# Designing a minibinder for a bacterial GIY-YIG nuclease family protein

Target, a bacterial GIY-YIG nuclease family protein: MEDALRAFEQVAALAGHSLRPGELEVQFLAAPHQPPTALPSGRMAVYCFGFGDEWLKIGKAGPKSGPRFTSHHYNTSAPSTLAKSLIADSRMGSVADFRPERAGDWIRQRTHRVNLLLPSRRDGTLLALLEAFLHARFKPRYEGH

Starting binder: MKKRRYTKAERKRYLASLDRDELGGFIDRLLEAVESGEIDKEQFRAFLSDFVDEVPRRRRRAQ

A model of the two together, with the target as the first chain:
Amino acid sequence: MEDALRAFEQVAALAGHSLRPGELEVQFLAAPHQPPTALPSGRMAVYCFGFGDEWLKIGKAGPKSGPRFTSHHYNTSAPSTLAKSLIADSRMGSVADFRPERAGDWIRQRTHRVNLLLPSRRDGTLLALLEAFLHARFKPRYEGH
Amino acid sequence: MKKRRYTKAERKRYLASLDRDELGGFIDRLLEAVESGEIDKEQFRAFLSDFVDEVPRRRRRAQ
Repeated sequence: MEDALRAFEQVAALAGHSLRPGELEVQFLAAPHQPPTALPSGRMAVYCFGFGDEWLKIGKAGPKSGPRFTSHHYNTSAPSTLAKSLIADSRMGSVADFRPERAGDWIRQRTHRVNLLLPSRRDGTLLALLEAFLHARFKPRYEGH
Repeated sequence: MKKRRYTKAERKRYLASLDRDELGGFIDRLLEAVESGEIDKEQFRAFLSDFVDEVPRRRRRAQ
């Protein structure tokens, strides 16, 4: 992650979107974790779910898309959630503590999470660039919206 | 210094032709190209903009 973010800062600078020190905030949530209770006011984010050495899901939330940051991916109520992807993935059958009916609990217990926060006053194209950059570089297991 | 210039059609065709591993390394190669002077900043930004469009397009196809 740190090497990727260093490269992203170079890309952003060349694109005319230079980042000030501390402007990109990194939050690490080790397994086990609880879903964030809110997307902080004045922020937008890219979030990454990891399991072991693999990234499972990378998504983004604009400043008015709080549920995508907090609850969306732990549940099956929306079309393209991490929980749904895990339930549909036959490879999860070899994971000893995974139960499809408890996918949300498994996400909280077994995944780590990195949240990358930007001021929402920045151009939304910067958020889109960060997500696309990390998708291409990390090739997460699930590429849904 | 002689710099390469690409049309929008050429950039889109090039990006669409990359496999997943090549796309994953694309930004690193693009950084090297601008640092070496092979492309200018205008071409860098143009490729970057098209890259930002290409990645979500592939995500929709994977769905």

All structures and outcomes here are computed, so each verdict rests on a prediction and not on a laboratory measurement.

Step 1. Q: What do E35V, F44Y and A62V do to the starting binder? A: The modelled interaction gets weaker, so the starting design remains the current lead. Binder F44 lies against target V11 and L14, whereas tyrosine hydrogen-bonds to the V11 backbone and rests on L14 and A15. Binder L31 shifts from target V11 to Q10, and binder R45 loses a hydrogen bond. The hydroxyl may unsettle this nonpolar patch, though the two new valines, which only graze the target, could also matter.

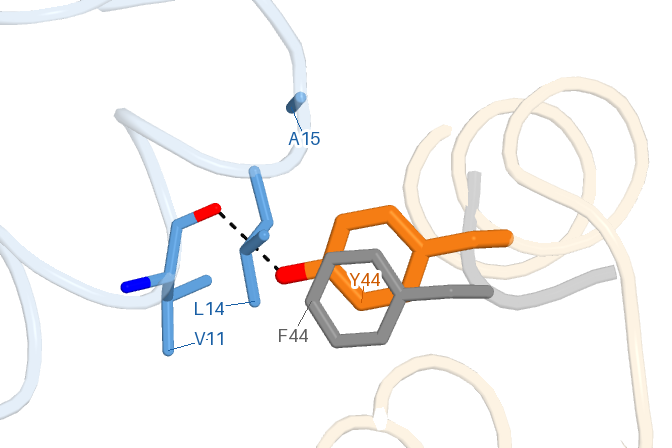
Binder F44Y beside target V11, L14 and A15, with the old side chain gray, the new one orange and target residues blue. Here and below, any dashes link polar atoms that lie close in one sampled model; the text goes by what most predictions agree on, which may be fewer bonds.

Step 2. Q: How does the binder fare with K12R, K41R and S49L? A: It is expected to be a much weaker binder and is dropped. Of these binder positions, only 41 was touching the target, lightly, at L14. The variant cannot be placed reliably, and those sparse contacts do not explain why.

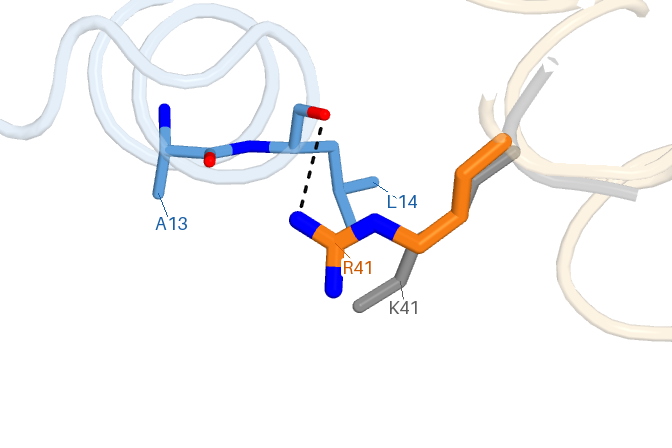
Binder K41R near target A13 and L14.

Step 3. Q: What about R61A alone, near the end of the binder's third helix? A: The modelled interface deteriorates, and R61 stays. Neither side chain makes lasting contact with the target, so the contacts offer no explanation.

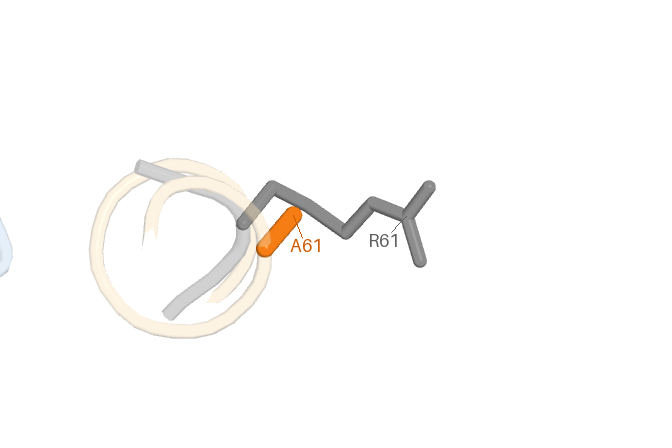
Binder R61A, with no target residue close enough to draw.

Step 4. Q: What follows from R45I, F51E, R59K and A62L? A: The modelled interaction gets far weaker, and the set is discarded. In the current lead, binder F51 covers target A132, F133 and A136, binder R59 forms a salt bridge with target E131, and binder R45 hydrogen-bonds to the backbone of target L14. The variant has no dependable binding position. Putting a charge against the hydrophobic patch under binder F51 is a plausible cause, though it is not tested alone.

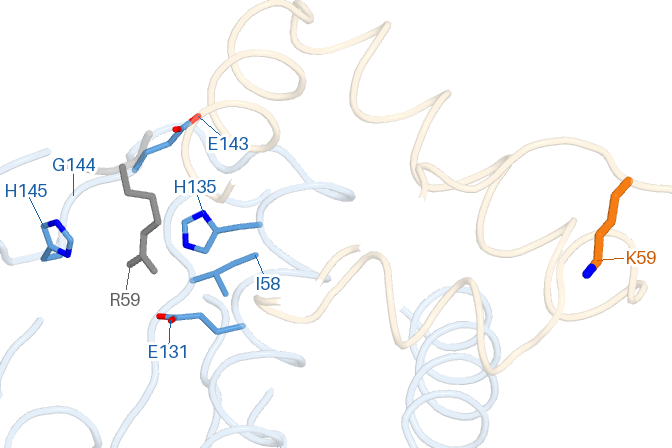
Binder R59K, overlaid on the earlier design's pose, with target I58, E131, H135, E143, G144 and H145.

Step 5. Q: What happens with I27F, V34Y and F44V? A: The modelled interaction gets far stronger, and this becomes the current lead. On the binder's second helix, I27 reached only target F133, while F27 spans F8, V11, L129 and F133. Binder Y34 settles against target L14, which valine only brushed, and the smaller V44 on the third helix makes only light contact. The backbone of binder G24 also gains a hydrogen bond to target R137. Aromatic bulk may fit this hydrophobic surface better from the second helix, but no single substitution can take the credit.

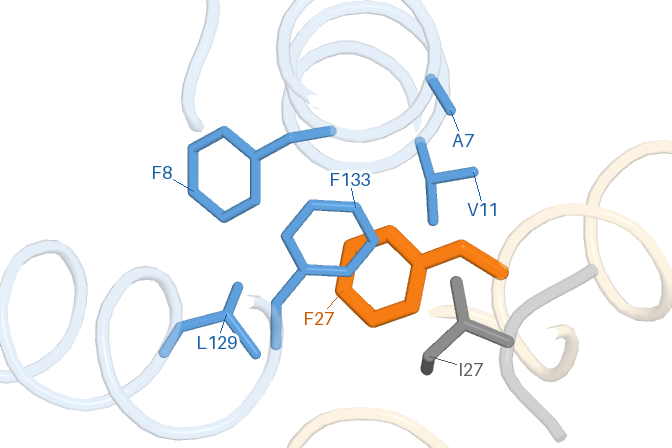
Binder I27F among target A7, F8, V11, L129 and F133.

Step 6. Q: What does L48A do in the binder's third helix? A: The modelled interface improves, and A48 is carried forward. Leucine touched target V11 and L129, and alanine keeps only L129. However, binder L31 regains target V11 and binder V52 regains target A128, both lost in step 5. The smaller side chain probably lets its neighbours sit more snugly.

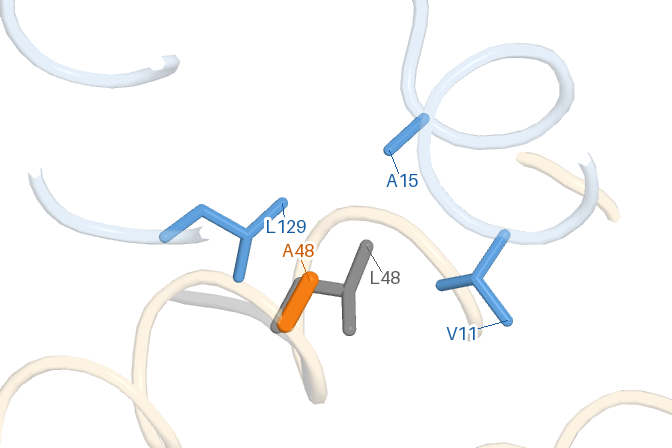
Binder L48A with target V11, A15 and L129.

Step 7. Q: Where do L23Q, L31F and V44M take the design? A: It is expected to be a much weaker binder, so the current lead stands. Binder L23 was resting on target A136, L31 on target Q10 and V11, and V44 on target L14. No trustworthy arrangement emerges for the variant. Added polarity at 23 or crowding at 31 and 44 could be responsible.

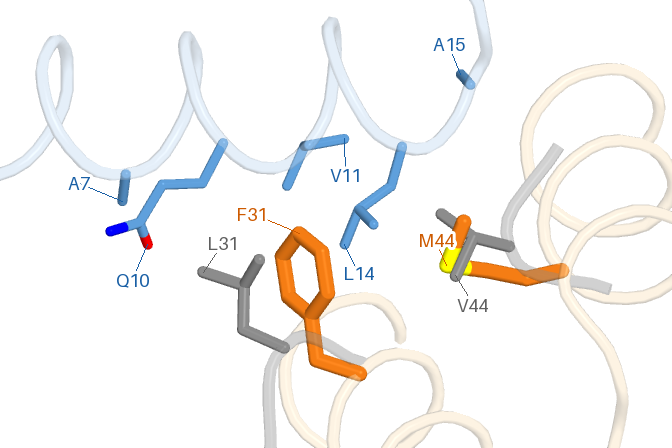
Binder L31F and V44M with target A7, Q10, V11, L14 and A15.

Step 8. Q: What is the effect of R20Q, L31T and Y34Q? A: The modelled interface deteriorates sharply, and none is kept. Neutral Q20 loses the binder's salt bridge to target E143, T31 leaves target Q10 and V11 for L14, and Q34 only skims target L14. Binder F27 also loses target F8. These polar replacements may cover the hydrophobic surface poorly, although their effects cannot be separated.

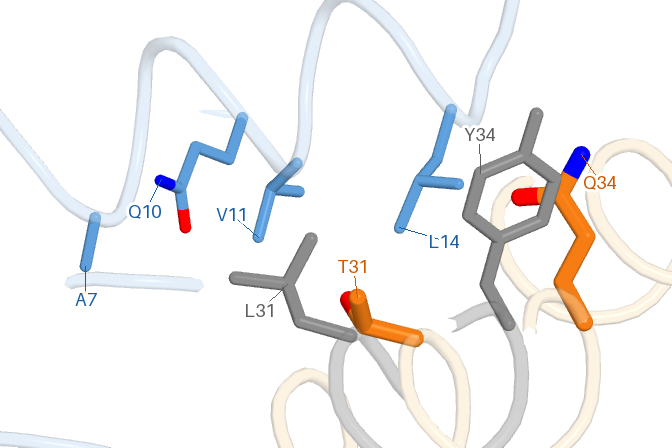
Binder L31T and Y34Q with target A7, Q10, V11 and L14.

Step 9. Q: How do Y34R, V44W and F51R turn out? A: A far weaker modelled interaction results, and the current lead is unchanged. Binder Y34 and V44 both lay against target L14, and binder F51 against target A132, F133 and A136. The variant's placement is too uncertain to read contacts from. Charged arginines probably suit these nonpolar sites badly, and tryptophan may be too large.

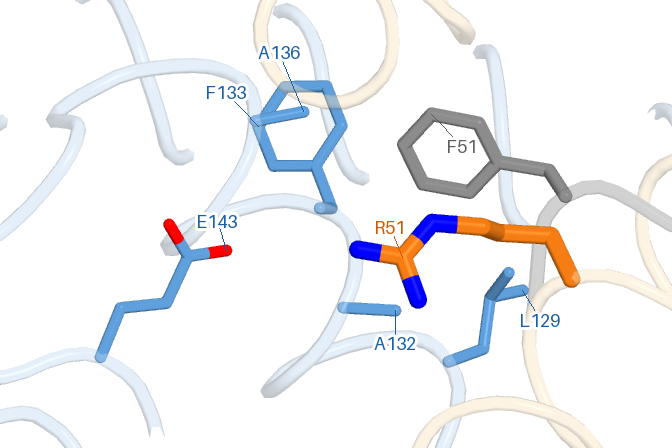
Binder F51R with target L129, A132, F133, A136 and E143.

Step 10. Q: What comes of R20K, Y34H and R60G? A: The modelled interaction is about the same, and they are not adopted. Binder K20 still touches target K139 but lacks the salt bridge to E143, which suggests that bridge is dispensable. Binder H34 keeps a ring against target L14, and G60 gives up only a glancing contact with target H145.

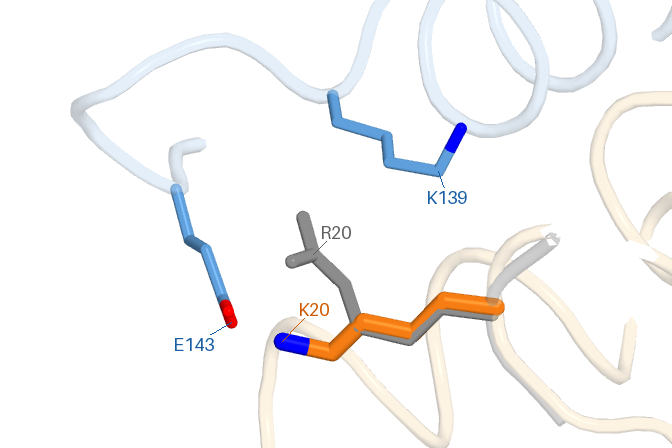
Binder R20K beside target K139 and E143.

Step 11. Q: What if the binder takes D28L, F51Y and V55I? A: The modelled interface deteriorates greatly, and the variant is set aside. It has no reliable docked position. Leucine cannot reproduce the salt bridge from binder D28 to target R137, tyrosine brings a hydroxyl to a nonpolar site, and isoleucine adds bulk where binder V55 met target A132. Any of these could contribute.

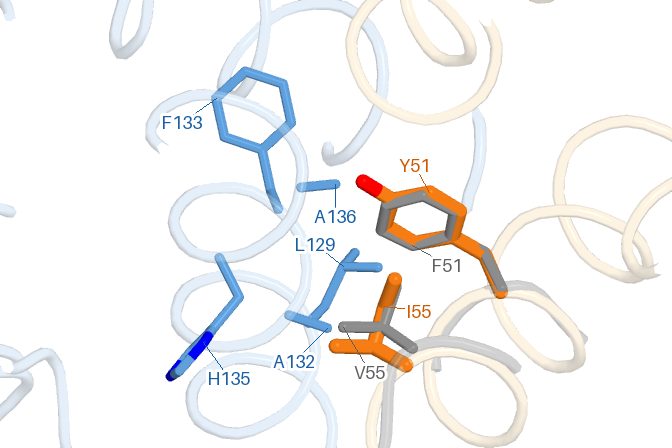
Binder F51Y and V55I with target L129, A132, F133, H135 and A136.

Step 12. Q: How does the design respond to L23Q, E35Q and D53R? A: It is expected to be a far weaker binder and is not kept. Binder Q23 scarcely reaches target A136, where leucine sat firmly, while binder positions 35 and 53 stay out of steady contact. Binder F27 loses target F8, and binder F51 loses target F133. L23 may help seat both rings, although the two charge changes could also matter.

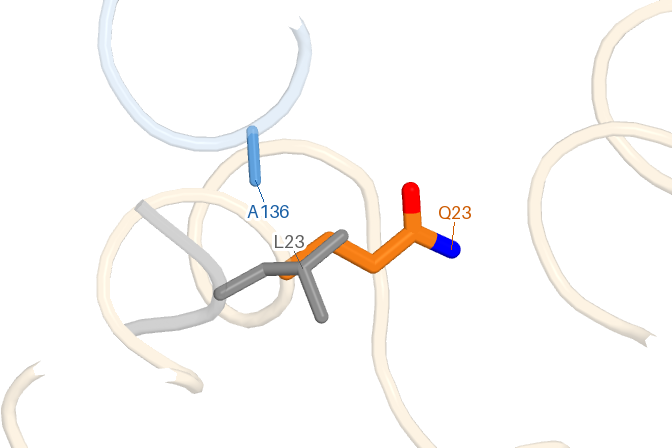
Binder L23Q beside target A136.

Step 13. Q: What does L31I do by itself? A: The modelled interface holds about level, and L31 stays. Isoleucine keeps the contacts with target Q10 and V11 and adds A7. Either aliphatic side chain seems to fit, and an extra contact need not bring a predicted gain.

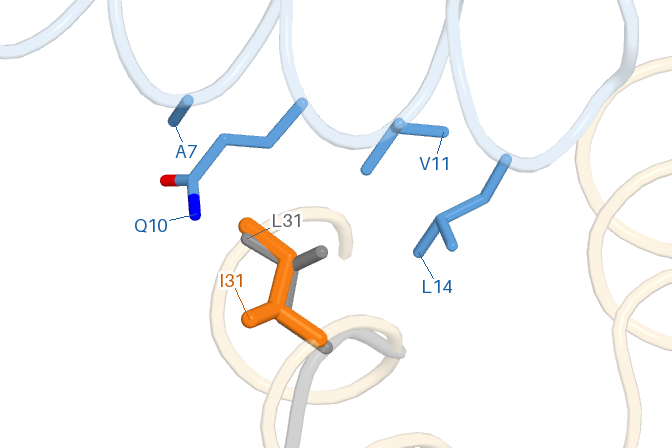
Binder L31I with target A7, Q10, V11 and L14.

Step 14. Q: And R59Q by itself? A: Predicted binding hardly changes, so R59 remains. Glutamine gives up the salt bridge to target E131 but hydrogen-bonds to target H135 and the E143 backbone. A neutral polar side chain appears sufficient here.

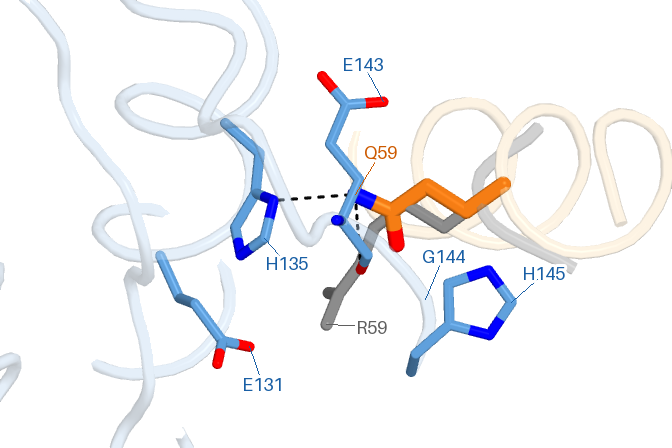
Binder R59Q with target E131, H135, E143, G144 and H145.

Step 15. Q: What does reversing a charge with K41E do? A: The modelled interaction stays much the same, and K41 is retained. Both side chains lean on target L14, probably through their nonpolar stems, which would explain why the charge matters little.

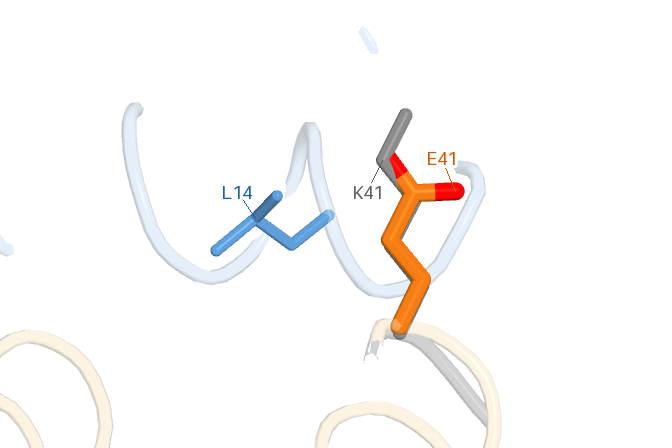
Binder K41E beside target L14.

Step 16. Q: What results from R5T, A33V, P56A and R61A? A: The variant is expected to be a stronger binder and becomes the current lead. None of these binder positions contacts the target steadily, before or after, but binder V52 gains target A132 and binder R59 gains a hydrogen bond to target H135. Removing a proline may regularize the third helix, though P56A is not tested alone. R61A, unfavorable alone in step 3, is carried along.

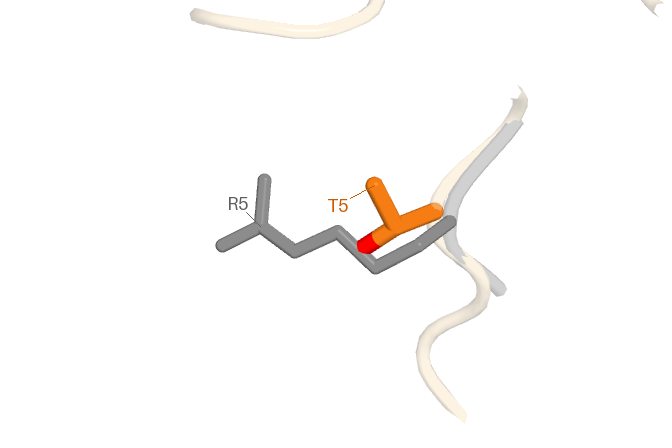
Binder R5T, with no target residue near enough to show.

Step 17. Q: What happens with R4K, F27I and K41R? A: The modelled interface is about as good as before, and the current lead stays. Binder I27 keeps target V11 and F133 but loses F8 and L129. Binder R41 adds hydrogen bonds to the backbone of target A13 and L14, and binder F51 picks up target L129, while binder position 4 stays out of contact. These gains may offset the missing ring, or the ring may matter less than step 5 suggests.

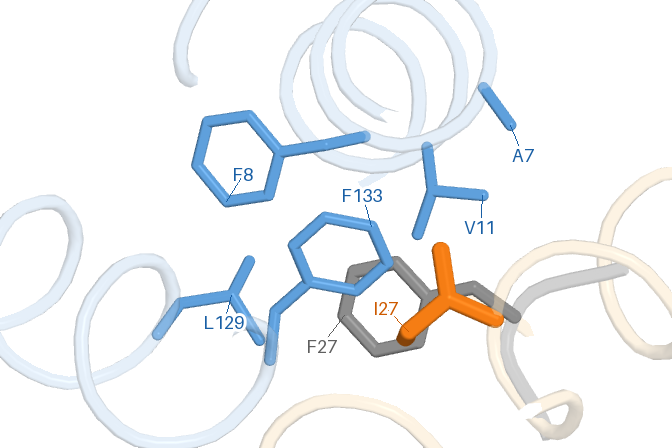
Binder F27I among target A7, F8, V11, L129 and F133.

The best design comes from step 16 and is expected to be a far stronger binder than the start. It carries R5T, I27F, A33V, V34Y, F44V, L48A, P56A and R61A.

Final binder: MKKRTYTKAERKRYLASLDRDELGGFFDRLLEVYESGEIDKEQVRAFASDFVDEVARRRRAAQ

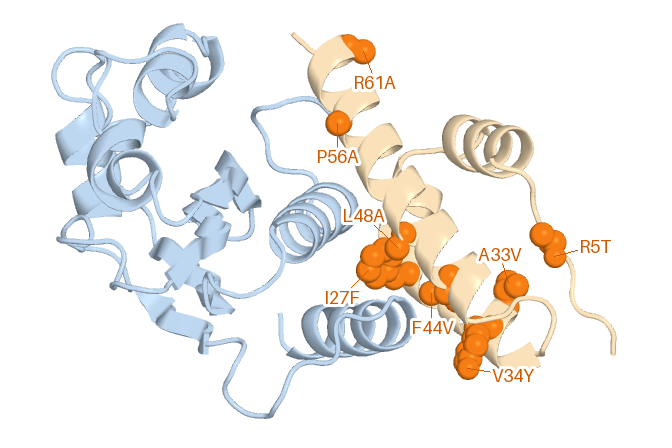
The final complex, with the target pale blue, the binder pale orange and side chains that differ from the start as orange spheres.

The predictions favor a binder that lays a hydrophobic face across the target's helical surface at F8, V11, L14, L129, A132, F133 and A136. On the binder's second helix, that means leucine at 23, phenylalanine at 27 (isoleucine serves in one combination), leucine or isoleucine at 31, and a ring such as tyrosine or histidine at 34. On the third helix, they favor F51 among compact side chains: V44, A48, V52 and V55. The case for a small residue is clearest at 48, where the change is tested alone.

Around this core, the best design pairs binder D21 with target K139 and binder D28 with target R137, though neither pair is tested separately. Other edge positions on the binder are more forgiving in the predictions: 20 accepts arginine or lysine, 41 either charge, and 59 arginine or glutamine.

The predictions disfavor sets of substitutions that put a charge or hydroxyl at binder position 51, polar side chains at 23 or 31, or extra bulk at 44. Because these arrive alongside other changes, each is a warning and not an established cause.